Mutations in a minibinder against a Cloacimonadota HEAT repeat protein

The site poses a problem of mixed chemistry: a binder must cover exposed aromatic rings and small residues on a helical surface while accommodating the charged and polar groups around them. The target is a HEAT repeat domain-containing protein from a Cloacimonadota bacterium, possibly one domain of it, and the 94-residue minibinder meets it with helices 1 and 4. All structures and outcomes here are computed predictions, untested by experiment.

Target sequence: MKKDIKEEFIHLSLRYIDGIKNGPLSRSNAACKKLRQICKVKCESDDKGHKFFSELIAHDEPAVRLWAATFLYLSDPIAATAEFQALEKLRVSHVSAFAFGSLLDIKNGNYKIIFD

Starting binder sequence: MLFVLTELIKFAATMALEKKIDDPEEIEEIVEGIAAEFREEAKENGATSKFALSFLLRKLSELGVSEEAKKEAREAVGAFVIYYNYNHGDLDNQ

Backbone model:
Amino acid sequence: MKKDIKEEFIHLSLRYIDGIKNGPLSRSNAACKKLRQICKVKCESDDKGHKFFSELIAHDEPAVRLWAATFLYLSDPIAATAEFQALEKLRVSHVSAFAFGSLLDIKNGNYKIIFD
Amino acid sequence: MLFVLTELIKFAATMALEKKIDDPEEIEEIVEGIAAEFREEAKENGATSKFALSFLLRKLSELGVSEEAKKEAREAVGAFVIYYNYNHGDLDNQ
């Protein structure tokens, strides 16, 4: 459902946060897995999801921006890295730590996106 | 794994200390000391996320960091573990 993919992305990004803040952590893990599943199609498209994730990287919610940057990296690594840096500096524990992990992997040449 | 957890400790400690200390150079000095101590203690206790969290919370308590800041540090460790499982897939198997 094309209309629902953006809404589902936003919902799953917020569900990721809910599991970290309110438990259980398995909720956050499941949200991450589902995000990978629904975003695979966008990442395999002609523009590697560039338009889709570039629009979402401007979202008001930091968690949505975090996940948008995660997948935007394939098509626009400079923009994705800049957003990870901004999210790290935001000092929102559950978003900033994830962004920190992404930046650490980018620095070490280990960044990758696993779809399953 | 020691490198990854040391960097996590440095990040989480920095974030927590920023709520208490204004001088970023003072924070960096304290954080590097914490990292050095973590590397030494990990030789005896293992480089695991469980030990890293308990070590971090103990050090933050010794520094007088608030309960709110310690809660945020705990959340940061949790988020990083989820990140690591997402990208590397091996933390939950240990």

Mutations are always in the binder. Each mutant is made from, and compared with, the best design so far, and is carried forward only where stated.

1. L60A/Y86M leaves predicted binding essentially unchanged. Position 60, in helix 3, has no steady contact with the target as either residue. On helix 4, Y86 rests against target R36 and T70, whereas the flexible methionine reaches C32, R36, W67 and F98. The new packing may simply compensate for the lost ring.

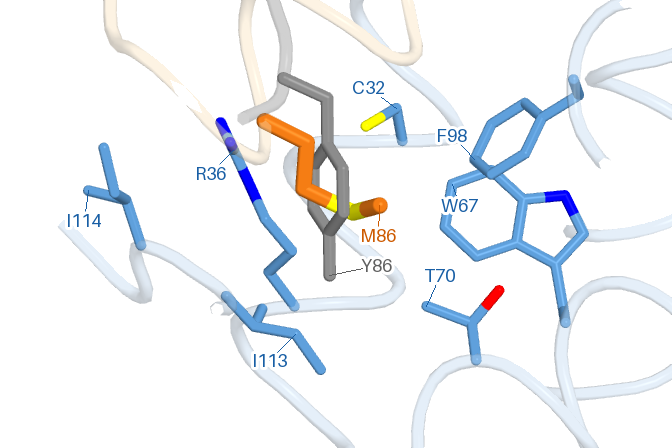
Y86M near target C32, R36, W67, T70 and F98, with the old side chain gray, the new one orange and target residues blue. These views use one predicted model apiece and draw its polar contacts as dashes; the text goes by what most predictions agree on, which may be fewer bonds.

2. F11M/F80E is predicted to be severely damaging. F11 on helix 1 covers target E88, S96, A97 and F100, and F80 on helix 4 lies against target F100 and G101. The mutant cannot be placed on the target with confidence. Removing both rings and bringing a charge to a nonpolar patch is a plausible cause, though the two effects cannot be separated.

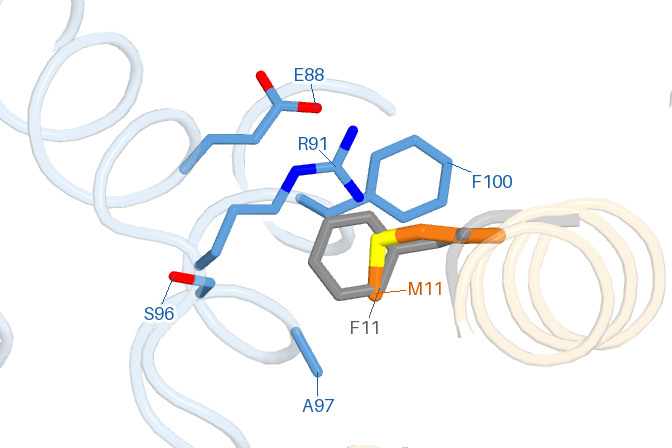
F11M with target E88, R91, S96, A97 and F100.

3. F80H makes the modelled interaction much weaker. Where phenylalanine packs against target F100 and G101, histidine only grazes A97 and G101. A smaller, more polar ring appears to be a poor cover for this surface.

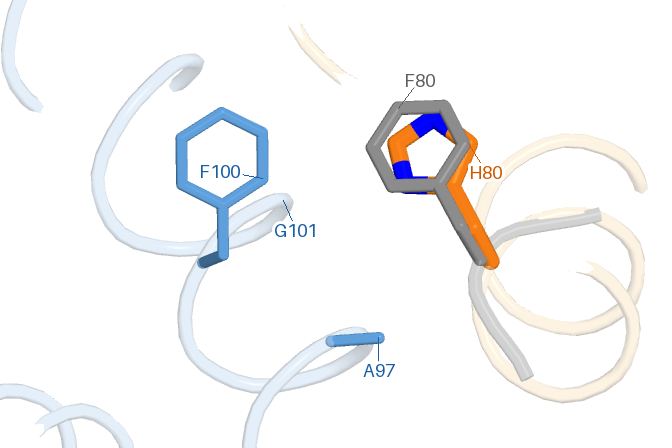
F80H with target A97, F100 and G101.

4. F11S brings a large predicted loss. Serine keeps contact with target F100 but gives up E88, S96 and A97, and binder M15 loses target S93. The short polar side chain probably leaves empty the space that the ring fills.

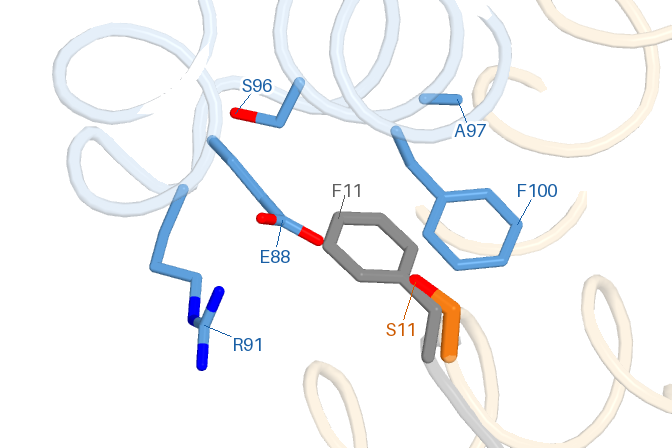
F11S with target E88, S96, A97 and F100.

5. Y83W is predicted to be tolerated. Both residues, on helix 4, pack against target F98, G101, S102 and D105. Tyrosine hydrogen-bonds to D105 and the G101 backbone, while tryptophan bonds to S102 instead. A large ring with a donor group seems to serve in either arrangement.

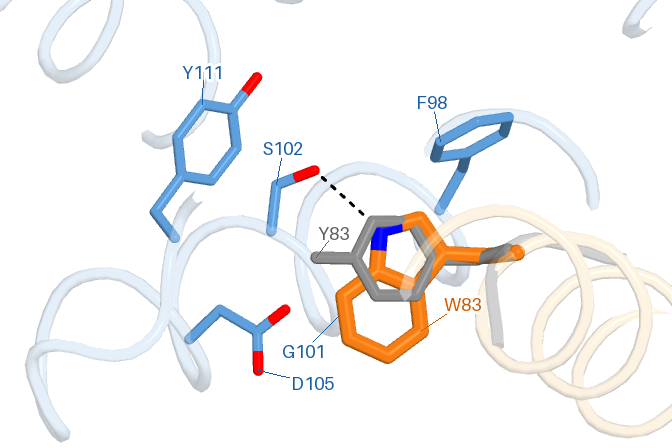
Y83W with target F98, G101, S102 and D105.

6. With L8T/F11H, predicted binding is sharply reduced. Position 8 on helix 1 only brushes target F100, before and after. H11 retains target A97 and F100 but no longer reaches E88 or S96. This suggests that a smaller polar ring cannot replace F11, although L8T may contribute.

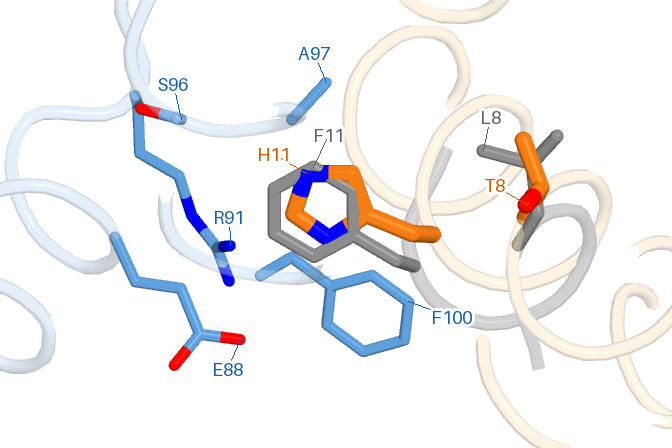
L8T/F11H with target E88, S96, A97 and F100.

7. E18V is predicted to boost binding greatly. On helix 1, a salt bridge to target R91 gives way to valine packing against the same arginine. Exposed salt bridges often contribute little, and arginine's aliphatic stem can accept a nonpolar partner. The interface also shifts, which may matter as much: binder L8, E75 and A79 gain target F100, H94 and F98, respectively, while E75 loses I20 and its bond to S93, and binder I82 loses Y16. This mutant becomes the best design so far.

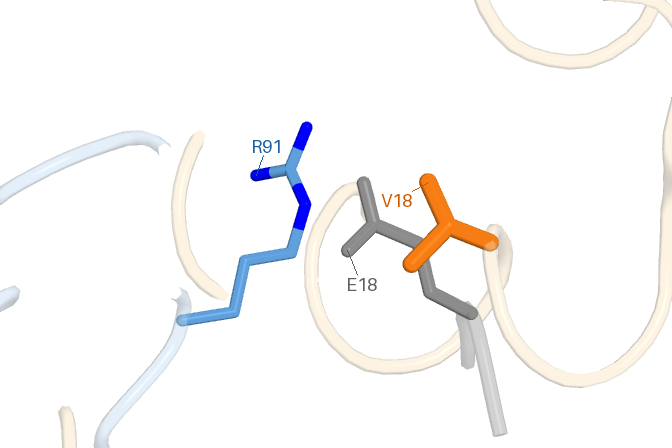
E18V beside target R91.

8. Y86F produces a large predicted loss. In the E18V design, Y86 packs against target Y16, N29 and C32 and hydrogen-bonds to the side chain and backbone of N29. Phenylalanine keeps a backbone bond to target R36 but settles against R36, W67, T70, F71 and F98. The contacts that binder L8, E75 and A79 gained with E18V disappear, so the hydroxyl may help hold that arrangement while a ring occupies position 86.

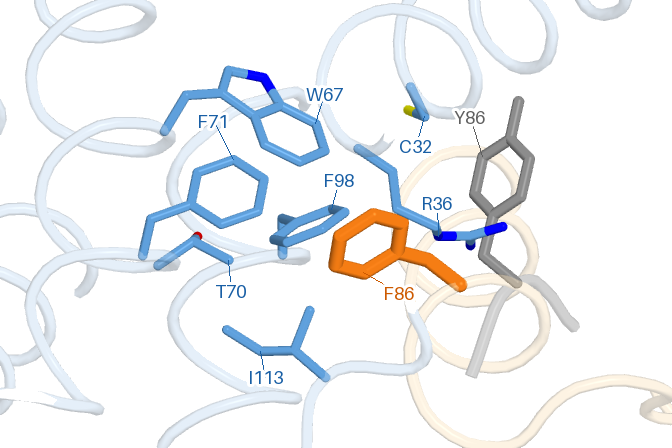
Y86F with target C32, R36, W67, T70, F71 and F98.

9. For E75D/Y86E, predicted binding is improved. The shorter acid at position 75 on helix 4 still packs against target H94. E86 gives up the tyrosine's packing and hydrogen bonds, making only glancing contact with target N29, R36 and I114. Binder A76 gains target S93, and I82 loses L25. These contacts do not readily explain the gain, and neither mutation can be credited alone. Both are carried forward alongside E18V.

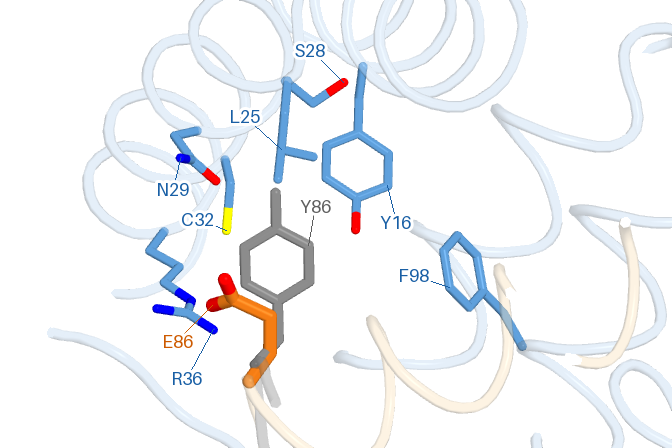
Y86E with target Y16, N29, C32 and R36.

10. Y83F/E86L is predicted to diminish binding. F83 preserves the packing against target F98, G101, S102 and D105 but forms no hydrogen bond, and L86, like the glutamate, makes only marginal contact. Since tryptophan is tolerated at 83 with a different bond, the lack of any donor is a reasonable suspect, but removing the charge at 86 could also count.

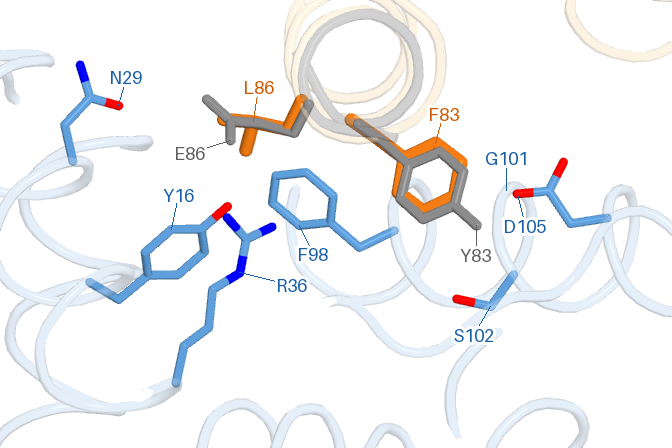
Y83F/E86L with target N29, R36, F98, G101, S102 and D105.

11. With E7Q/A79Q, the modelled interaction gets far weaker. Q7 on helix 1 keeps the glutamate's contacts with target F100 and L104. On helix 4, A79 sits against target H94 and F98, and glutamine adds I20, S93 and a hydrogen bond to the H94 backbone. However, binder E72 and A76 lose target S93, and D75 loses H94. The longer side chain may wedge this stretch of helix away, although E7Q is not excluded as a cause.

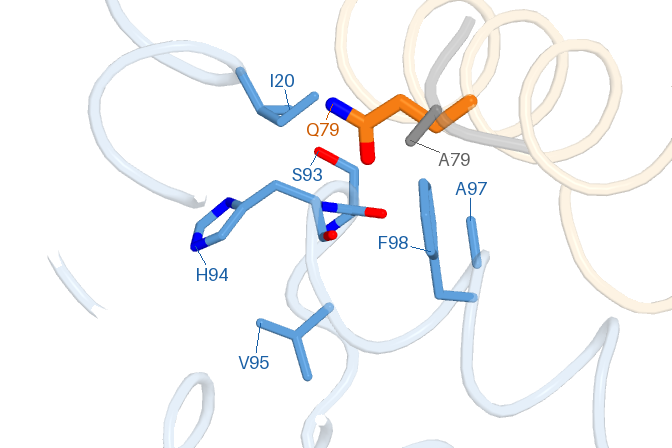
A79Q with target I20, S93, H94 and F98.

12. I82V leaves predicted binding about the same. Both branched residues, on helix 4, contact target I20 and F98, so the extra carbon seems dispensable. Binder V18 loses its contact with target R91 at no evident cost, which cautions against attributing the E18V gain to that contact alone.

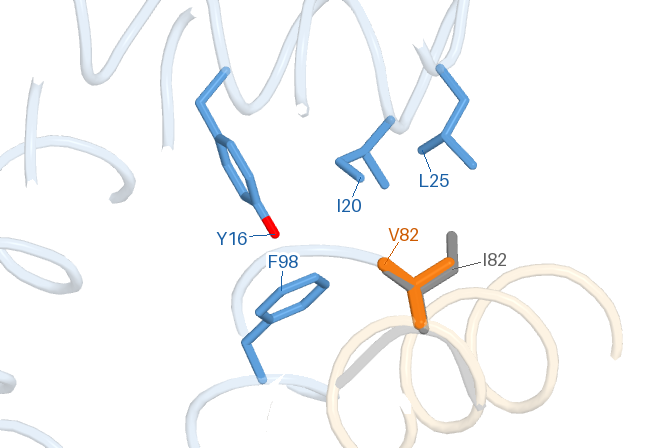
I82V with target I20, L25 and F98.

13. F3Y gives neither a predicted gain nor a loss. Near the start of helix 1, tyrosine keeps the contact with target L104 and adds packing and a hydrogen bond to N108. At the rim of the interface, such a bond may do little more than replace one to water.

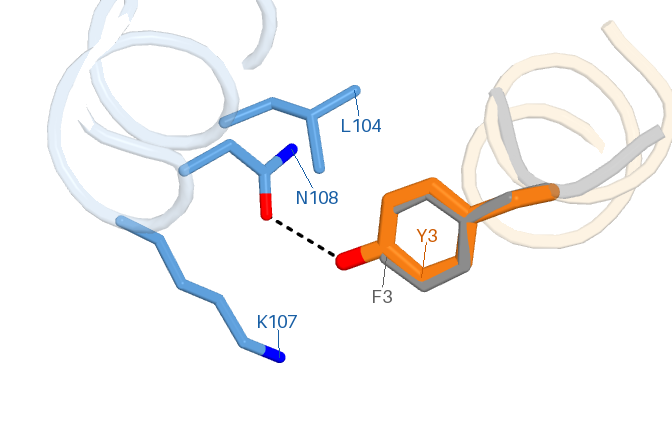
F3Y with target L104 and N108.

14. V4G/F80L greatly reduces predicted binding. Glycine, which tends to loosen helices, loses the contact of V4 on helix 1 with target L104. L80 touches target A97 and F100 but lacks the phenylalanine's contacts with G101 and L104. Binder E7 and L8 also lose target F100. Hydrophobicity alone may be insufficient at 80, though the glycine could share responsibility.

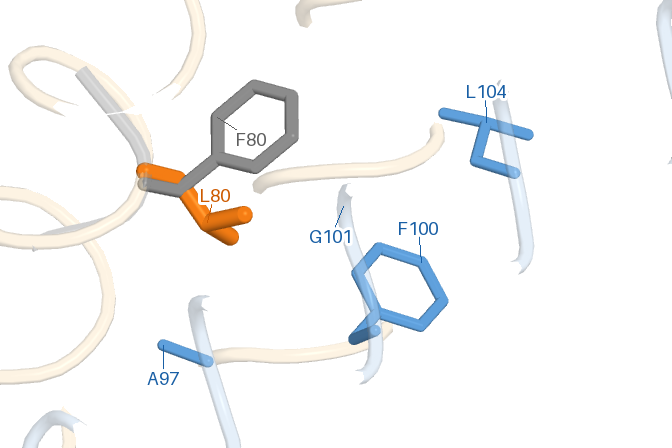
F80L with target A97, F100, G101 and L104.

15. E7A/F11T is predicted to be highly damaging. A7 keeps target F100 but loses L104, as does binder F3. T11 retains only target F100, while binder M15 gains S96. The resemblance to F11S points to the missing ring, with a possible further cost from E7A.

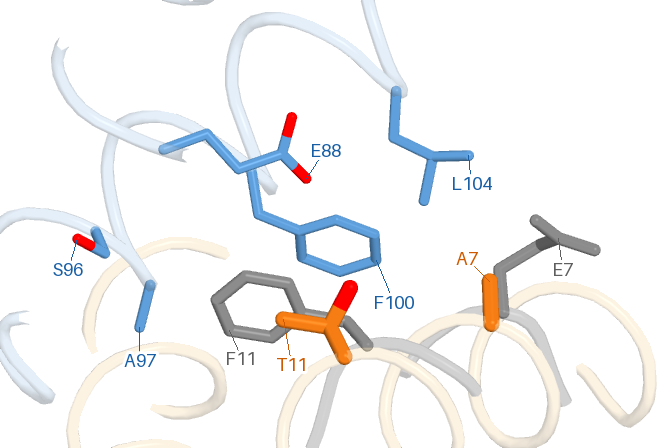
E7A/F11T with target E88, S96, A97, F100 and L104.

16. A79P weakens the modelled interaction considerably. Proline keeps the alanine's contacts with target H94 and F98 and adds I20, but binder E7, V18 and D75 lose target F100, R91 and H94, respectively. Lacking a backbone NH, proline probably distorts helix 4 and disturbs how both helices sit.

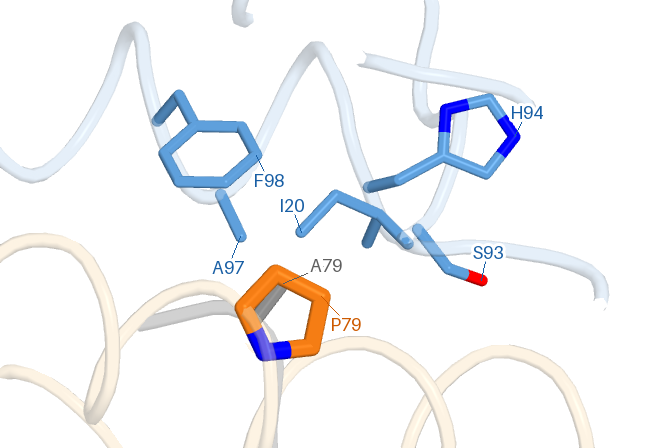
A79P with target I20, H94 and F98.

The best design overall is E18V/E75D/Y86E, from mutant 9. Its interface is modelled confidently, and its predicted binding is much stronger than that of the starting design.

Final binder sequence: MLFVLTELIKFAATMALVKKIDDPEEIEEIVEGIAAEFREEAKENGATSKFALSFLLRKLSELGVSEEAKKEARDAVGAFVIYYNENHGDLDNQ

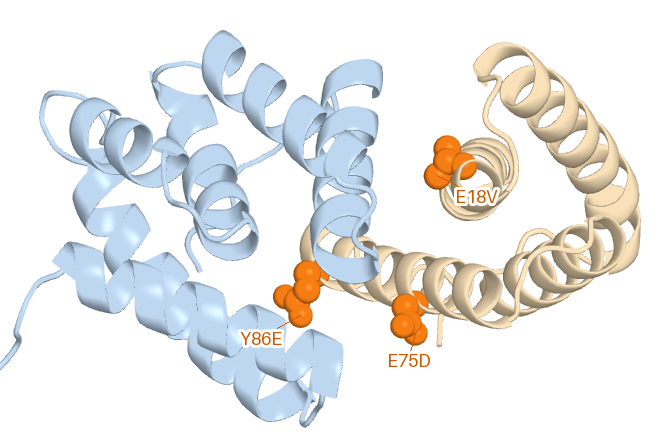
The final complex, with the target pale blue, the binder pale orange and the side chains changed from the start as orange spheres.

Against this target, the predictions favor phenylalanine at binder positions 11 and 80, covering the surface around target A97, F100 and G101. At 83 they favor a large ring with a hydrogen-bond donor near target S102 and D105. Alanine suits 79, facing target H94 and F98, and either isoleucine or valine suits 82. Beside target R91, valine at 18 is preferred to a salt-bridging glutamate. D75 and E86 are supported only as a pair, and position 86 appears to depend on its context. The predictions argue against smaller or polar replacements at 11 and 80, against proline at 79 and, less certainly, against a long side chain there. Extra contacts offer no predicted advantage in themselves, particularly when neighboring ones are lost.